The target was a bacterial DUF2185 domain-containing protein, possibly a single domain of it: MSLFNLFGKGKNDQNKPEFKFNDPENKAVFTCNHVVDEKCPILYASHDTDGDWQFLCGGNDHTEENAKLISLKNAVELDNTLNELFEMPIGVGAERNGIGGKWEPFRL

The starting binder was a nanobody, numbered here sequentially rather than by an antibody scheme: QLQLVESGGGLVQAGGSMRLSCAASGSISGYLMGWHRQAPGKQRELVAAIGPSVPYDDDSVKGRFTISRDNTKNTVYLQMNSLKVEDTAVYYCARIKFGRSFPNYWGQGTQVTVSS

Modelled complex:
């Protein structure tokens, strides 16, 4: 039995996760098929100078064919620890080693 | 250096249709392309994106706007139907960097004005 399944069920309980971003909930953001289809953890985030967000897995094989468009609300529902990035300004990205790990920022 | 030039904007009555075009100075094959818009006093927002193989739809404009591409002409299109006054904005074509993000390449924009 995977410990991840226990956390997934708890996070999908009737408790509504908080949404801390100043952006609209319906803002379109990019993720990868590894996150959406393969349930890989989100380990990379970027807030581009044009206001677009990307939330990606930690792999190094990202091509345009892996891109998925989802709402910012859906991204937070997949992983509510993304809320920790609500103040991350444009032109900044962040990486971490695992869910619950510290986001380490860098300039884009 | 890649240049993106939008055309096809203008004045249209509410309920009408309009097709925007984006001509690229170089190959767009293999790239993620998209359209953003910016209304007066508002933040720029993504309205449609298309990968190398399939388009992505944004729920806010789903069913009214269709993005397409012709890689042999290095051109991206935005078909806009059932236009509303709220769709009035400058529309920007972009080559969108995906993966380990870099800034997008932007066109200069084309004005779309929807009158009631």

The site on the target combined nonpolar strand residues (Ala28, Phe30, Leu56, Ala67, Leu69) with the polar Tyr44, Ser46 and Gln54, a loop running from His62 to Asn66, and acidic groups including Asp48, Asp50, Asp52 and Glu95. None of these nanobodies was made or assayed, and all structures and outcomes are predictions.

Round 1 put asparagine in place of Tyr31, serine in place of Ala49 and valine in place of Asn104. The variant underperformed the start in silico by a wide margin. Binder Tyr31 had only grazed target Glu64, while Ala49 had rested against target Phe30 and Asn104 had hydrogen-bonded to target Asp50. A valine side chain cannot make that bond, but no reliable complex emerged, and the three effects could not be separated.

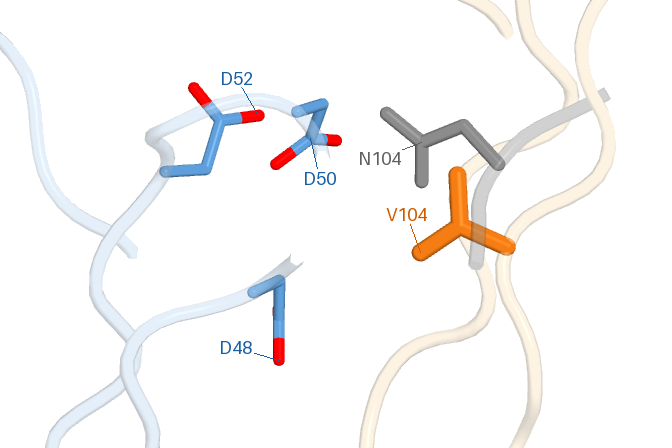
Valine (new, orange) in place of Asn104 (old, gray), with target Asp48, Asp50 and Asp52 (blue). Each close-up shows one of several predicted models, with close polar atoms joined by dashes; the text goes by what most predictions agree on, which may be fewer bonds.

Round 2 tried lysine in place of Tyr56, methionine in place of Ile96 and glutamine in place of Gly99. Predicted affinity decreased sharply. Binder Tyr56 had covered target Ala67 and Leu69, Ile96 had touched target Phe30, and the Gly99 backbone had bonded to target Gln54. A charge over nonpolar surface may have been costly, though the variant could not be placed with confidence.

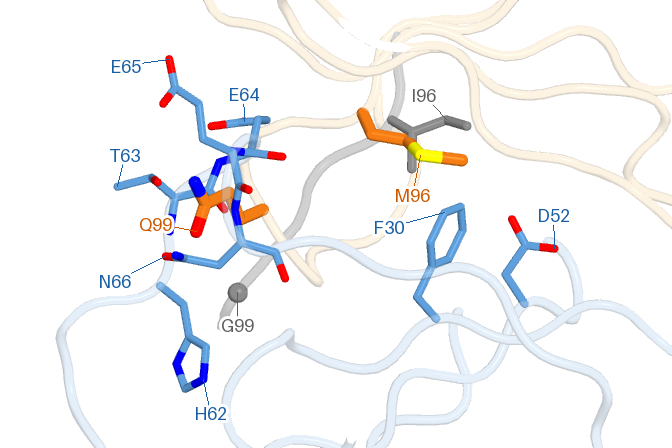
Glutamine in place of Gly99 and methionine in place of Ile96, superposed near target Phe30 and His62.

With leucine in place of Pro55 and lysine in place of Arg100, the modelled interaction got stronger in round 3, and this variant became the running best. Position 55, in CDR2, had no consistent contact before or after. Lys100, in CDR3, lay against target Tyr44 and formed a salt bridge with Glu95, just as arginine had. Elsewhere, binder Ser53 gained hydrogen bonds to the backbone of target Glu64 and Ala67, and Tyr56 reached target Ala28, although Ala49 left target Phe30. Removing the proline may have let CDR2 settle differently, but neither replacement was tested alone.

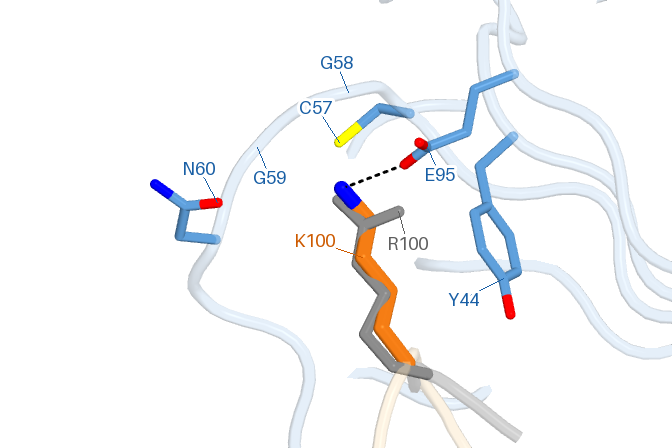
Lysine in place of Arg100, with target Tyr44 and Glu95.

Round 4 altered CDR3 with asparagine in place of Phe98, tryptophan in place of Lys100 and arginine in place of Asn104. The modelled interaction got far weaker, leaving no trustworthy pose. Binder Phe98 had filled a pocket lined by target residues including Phe30, Cys32, Leu56, His62 and Ala67, for which a small polar amide seemed a poor match. The variant also gave up the charge that paired with target Glu95 and the side chain that bonded to Asp50.

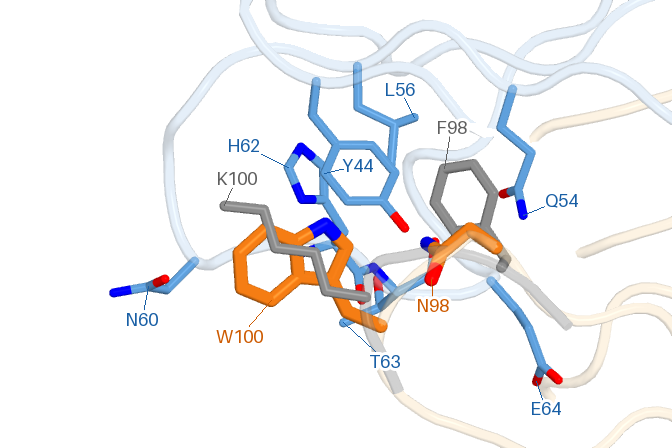
Asparagine in place of Phe98 and tryptophan in place of Lys100, with target Tyr44, Leu56 and His62.

Histidine in place of Gly99, in round 5, left predicted affinity about the same. The backbone bond to target Gln54 survived, and the new ring met target Tyr44, Leu56 and His62. Binder Ser53 lost its hydrogen bonds, however, perhaps offsetting the added packing. Glycine was retained.

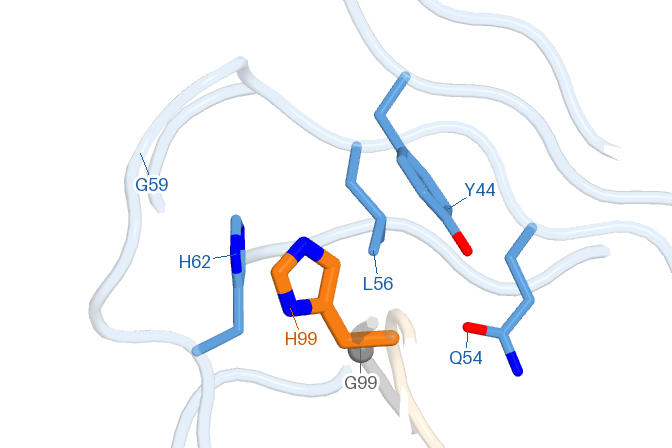
Histidine in place of Gly99, with target Tyr44, Gln54, Leu56 and His62.

Round 6 combined asparagine in place of Leu32, methionine in place of Ile96 and arginine in place of Phe98, and it greatly underperformed the running best in silico. All three original side chains had gathered around target Phe30. No dependable pose remained, plausibly because burying an amide and a charge in that nonpolar cluster would strip them of water with little compensation.

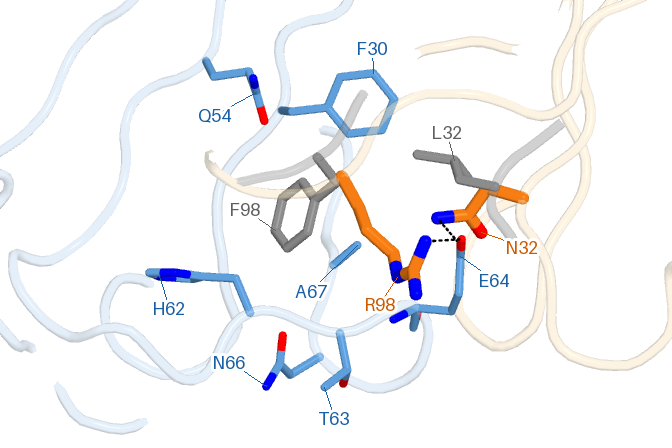
Arginine in place of Phe98 and asparagine in place of Leu32, with target Phe30, His62 and Ala67.

Round 7 made a single replacement in CDR1, lysine in place of Leu32. Predicted affinity decreased steeply, and the binding mode became uncertain. The loss could be assigned to this one position, suggesting that the ring of target Phe30, against which leucine had lain, needed a nonpolar neighbour here.

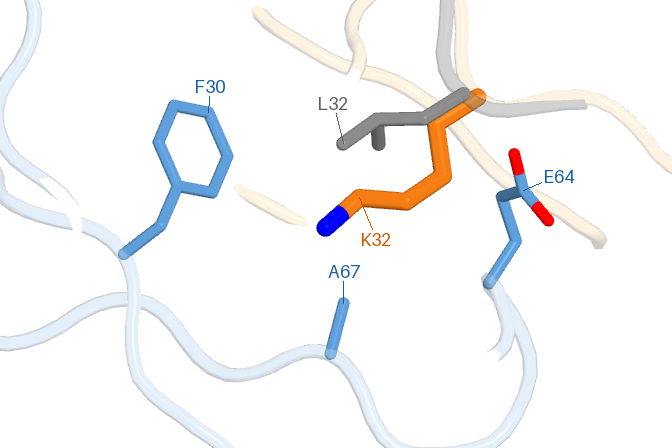
Lysine in place of Leu32, superposed near target Phe30, Glu64 and Ala67.

In round 8, serine in place of Tyr31 made no appreciable difference to the modelled interaction and was not kept. Both side chains merely brushed target Glu64. Although adjacent to binder Leu32, the aromatic ring apparently contributed little.

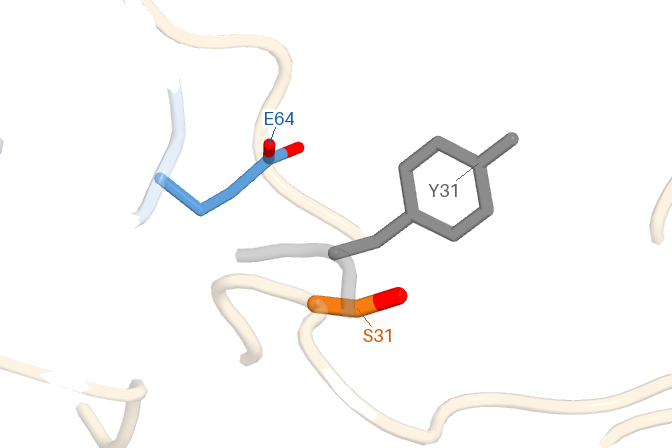
Serine in place of Tyr31, with target Glu64.

Serine in place of Gly99 performed about level with the running best in silico in round 9. It preserved the backbone bond to target Gln54 and touched His62. Binder Tyr31 and Leu32 gained contacts with target Glu64, while Ser53 again lost its hydrogen bonds. The exchange brought no net advantage, and glycine stayed.

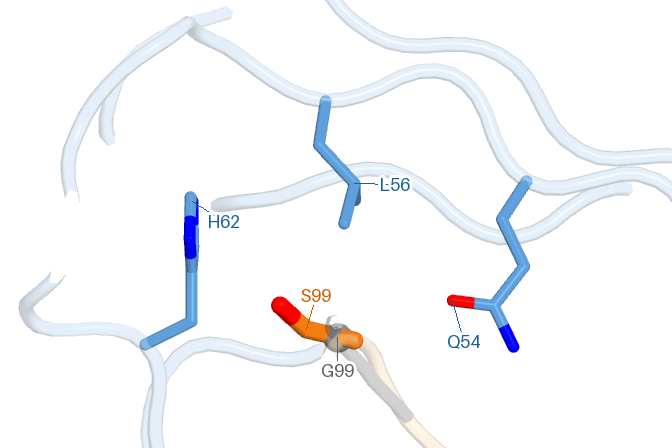
Serine in place of Gly99, with target Gln54, Leu56 and His62.

Round 10 put proline in place of Asp57, and predicted affinity increased, giving a new running best. Aspartate had made no lasting contact, and proline only skimmed target Ala28 and Leu69. Binder Leu32 now also reached target Glu64 and Ala67, and Ala49 regained target Phe30, though Ser53 lost its bonds to the target backbone. Removing a carboxylate from the edge of a nonpolar patch may have allowed a closer fit.

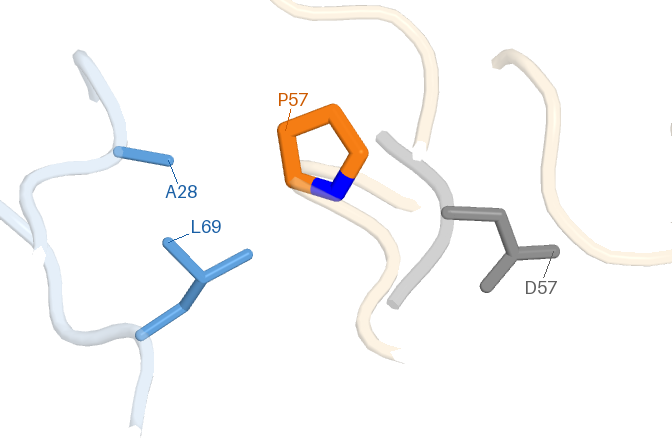
Proline in place of Asp57, superposed near target Ala28 and Leu69.

Round 11 paired valine in place of Gly99 with asparagine in place of Ser101. The modelled interaction got much weaker. The glycine backbone had by now bonded to both target Tyr44 and Gln54, whereas valine hardly reached Gln54 and His62. The whole binder shifted, losing contacts with target Phe30, Asp50 and Ala67. Position 101 had no regular partner in either form, so suspicion fell on valine. Unlike the histidine and serine tolerated earlier, it branches next to the backbone and may have distorted the loop.

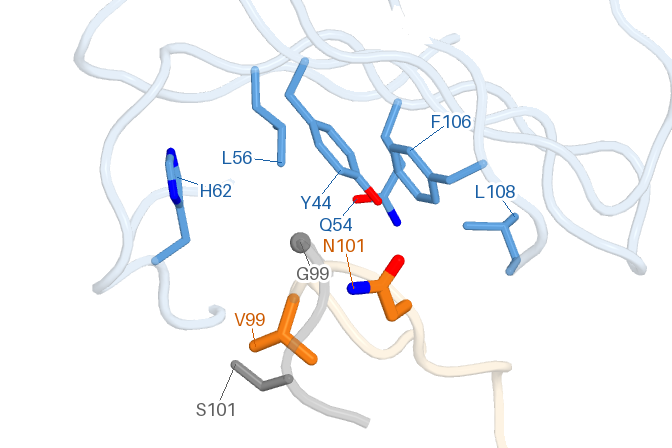
Valine in place of Gly99 and asparagine in place of Ser101, with target Tyr44, Gln54 and His62.

With glutamine in place of Lys97, leucine in place of Phe98 and arginine in place of Lys100, predicted affinity decreased in round 12. Binder Lys97 had formed a salt bridge with target Asp48 and hydrogen bonds with Tyr44, Ser46 and Gln54; glutamine kept only the backbone bond to Gln54. Leucine touched less of the pocket than phenylalanine had. Arginine held the salt bridge to target Glu95 but traded Tyr44 for Phe106. Any of these could have contributed.

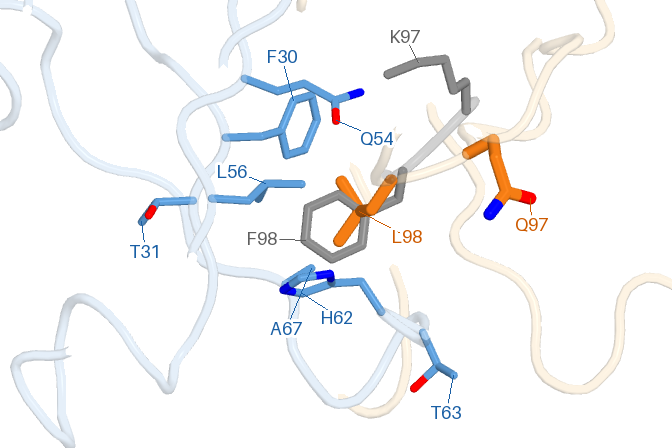
Leucine in place of Phe98 and glutamine in place of Lys97, with target Phe30, Gln54 and His62.

Round 13 introduced tyrosine in place of Gly30, valine in place of Ala49 and histidine in place of Pro52. The variant outperformed the running best in silico and succeeded it. Binder Tyr30, like glycine, scarcely met target Glu64, and Val49 kept the contact with target Phe30 using a larger nonpolar group. His52 still lay against target Glu64 and Glu65 but added backbone hydrogen bonding to Glu64, while binder Leu55 gained target Lys68. Proline lacks a backbone NH, so its removal offered a plausible explanation, although the credit belonged to the three replacements together.

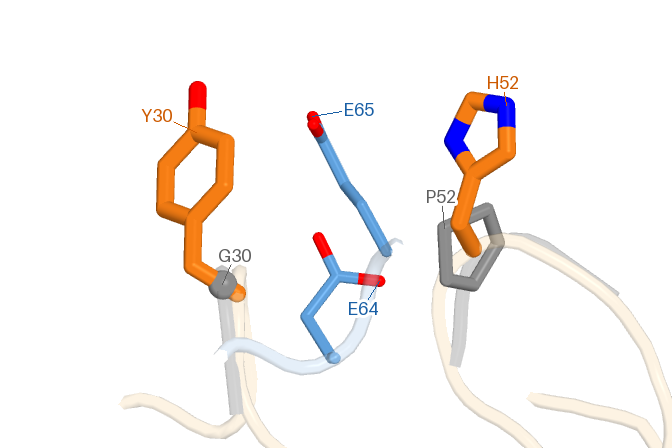
Histidine in place of Pro52 and tyrosine in place of Gly30, with target Glu64 and Glu65.

Glutamate in place of Leu55 and valine in place of Pro57 made the modelled interaction weaker in round 14. By this stage leucine had lain across target Ala67, Lys68 and Leu69, and proline against Ala28 and Leu69. Neither new residue held a stable contact. Binder Val54 and Tyr56 took over some of that surface, but Leu46 lost target Leu69, and His52 lost part of its hold on target Glu64. A carboxylate was probably ill suited to this largely nonpolar stretch.

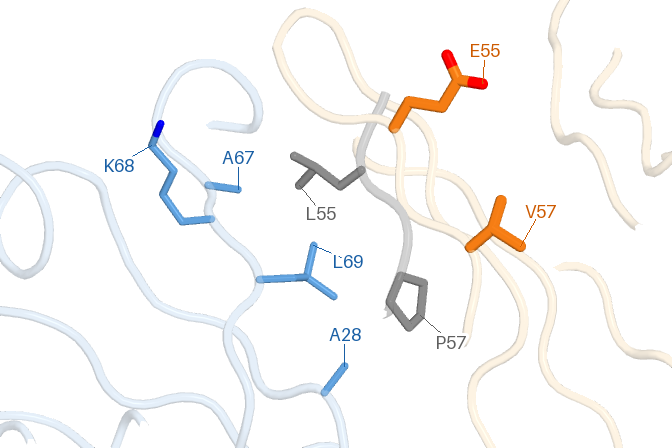
Glutamate in place of Leu55 and valine in place of Pro57, with target Ala28, Ala67, Lys68 and Leu69.

Round 15 used valine in place of Leu32, threonine in place of Gly51 and arginine in place of Lys97. Predicted affinity decreased greatly. The shorter valine kept target Phe30 and Glu64 but missed Ala67, threonine leaned on Glu64, and arginine reproduced the polar bonds of lysine. Binder His52 exchanged one hydrogen bond to target Glu64 for another, while His36 and Leu55 lost packing against target Asp50 and Ala67, respectively. These modest changes did not readily explain so large a loss.

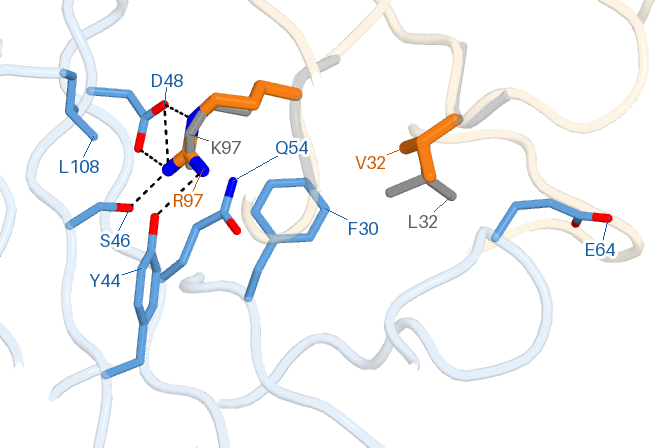
Arginine in place of Lys97 and valine in place of Leu32, with target Phe30, Tyr44, Asp48 and Glu64.

Round 16 tested valine in place of Pro57 alone, and the modelled interaction was essentially unchanged, so proline stayed. Binder Tyr56 took over the contacts with target Ala28 and Leu69, and binder Leu46 and His52 lost the same contacts as in round 14. That comparison pointed to Glu55 as the liability in the earlier pair. It also suggested that round 10 owed more to removing aspartate than to anything unique about proline.

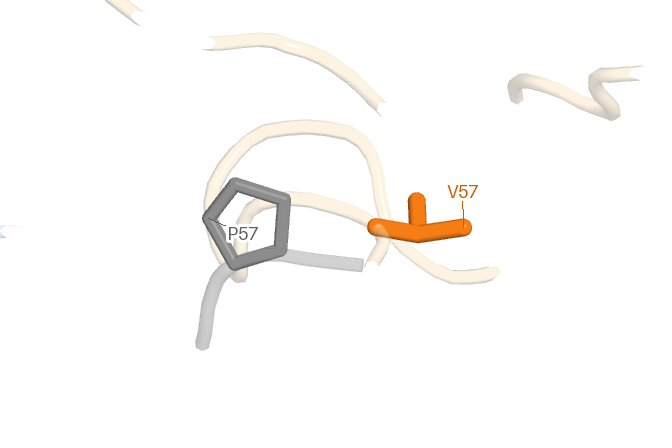
Valine in place of Pro57, with the two binders superposed.

Round 17, with glycine in place of Tyr30, leucine in place of Phe98 and arginine in place of Lys100, underperformed in silico. Position 30 remained at the fringe of the interface. Leucine stayed in the pocket and touched target Gln54, but no longer reached Thr31, Cys32, Thr63 or Asn66, and arginine again left target Tyr44 for Phe106. Among other losses, binder Leu32 parted from target Phe30, and Lys97 lost its bond to target Tyr44. As in round 12, an underfilled pocket was a likely cause, but leucine was never tried here without Arg100.

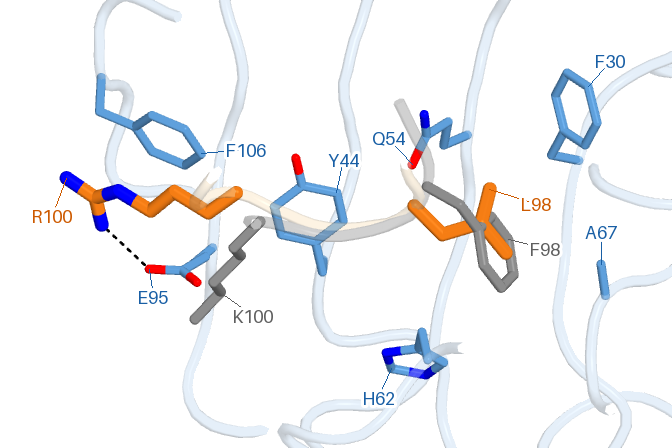
Leucine in place of Phe98 and arginine in place of Lys100, with target Phe30, Tyr44, Glu95 and Phe106.

Round 18 joined asparagine in place of Leu32 with glutamate in place of Leu55. The modelled interaction got far weaker, and no credible complex was obtained. Between them the two leucines had covered target Phe30, Glu64 and the strand from Ala67 to Leu69. The result agreed with the earlier losses when polar groups occupied either position.

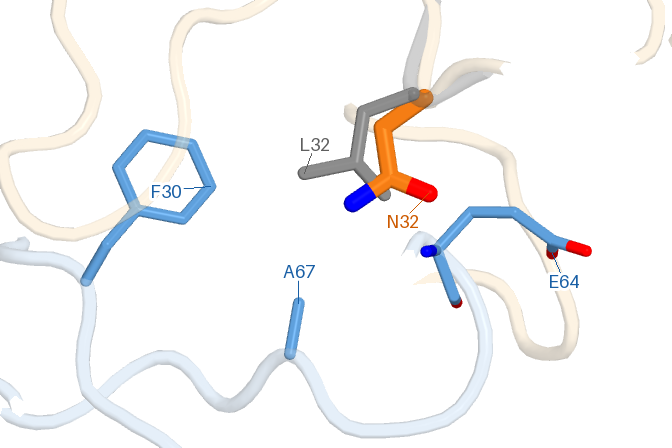
Asparagine in place of Leu32, superposed near target Phe30, Glu64 and Ala67.

The best design overall came from round 13 and far outperformed the start in silico. It carried Tyr30, Val49, His52, Leu55, Pro57 and Lys100, and its interface was predicted with confidence.

Its sequence was: QLQLVESGGGLVQAGGSMRLSCAASGSISYYLMGWHRQAPGKQRELVAVIGHSVLYPDDSVKGRFTISRDNTKNTVYLQMNSLKVEDTAVYYCARIKFGKSFPNYWGQGTQVTVSS

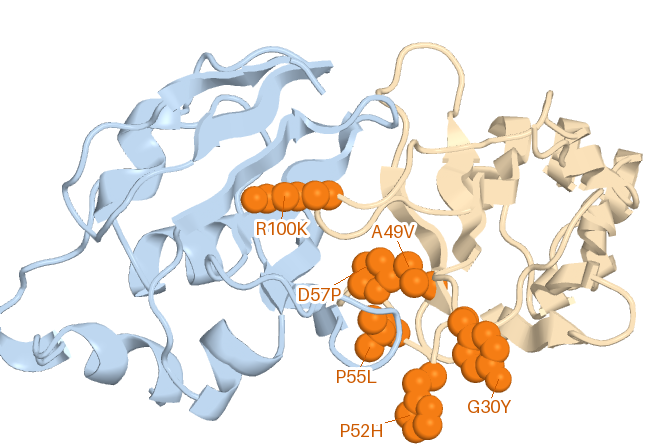
The whole final complex, with the target pale blue, the binder pale orange and side chains that differ from the start as orange spheres.

The predictions favored a nonpolar core around target Phe30, built from binder Leu32, Leu46, Val49 and Ile96, with the aromatic Phe98 filling the adjoining pocket. In CDR2 they favored leucine at 55 along target Ala67 to Leu69, an uncharged proline or valine at 57, and a residue at 52 whose backbone could bond to target Glu64. Polar partners surrounded this core. Binder Lys97 and Lys100 paired with target Asp48 and Glu95, and the backbone at 97 and 99 bonded to target Gln54. Binder His36, Asn104 and Trp106 together met target Thr49, Asp50 and Asp52.

Serine was tolerated at binder position 31, as were serine and histidine at 99. The clearest thing to avoid was lysine at 32, followed by glutamate at 55 and aspartate at 57. On the less direct evidence of combined replacements, the predictions also disfavored asparagine at 32, a smaller or polar residue at 98, valine at 99, and loss of the positive charges facing the target's acidic groups.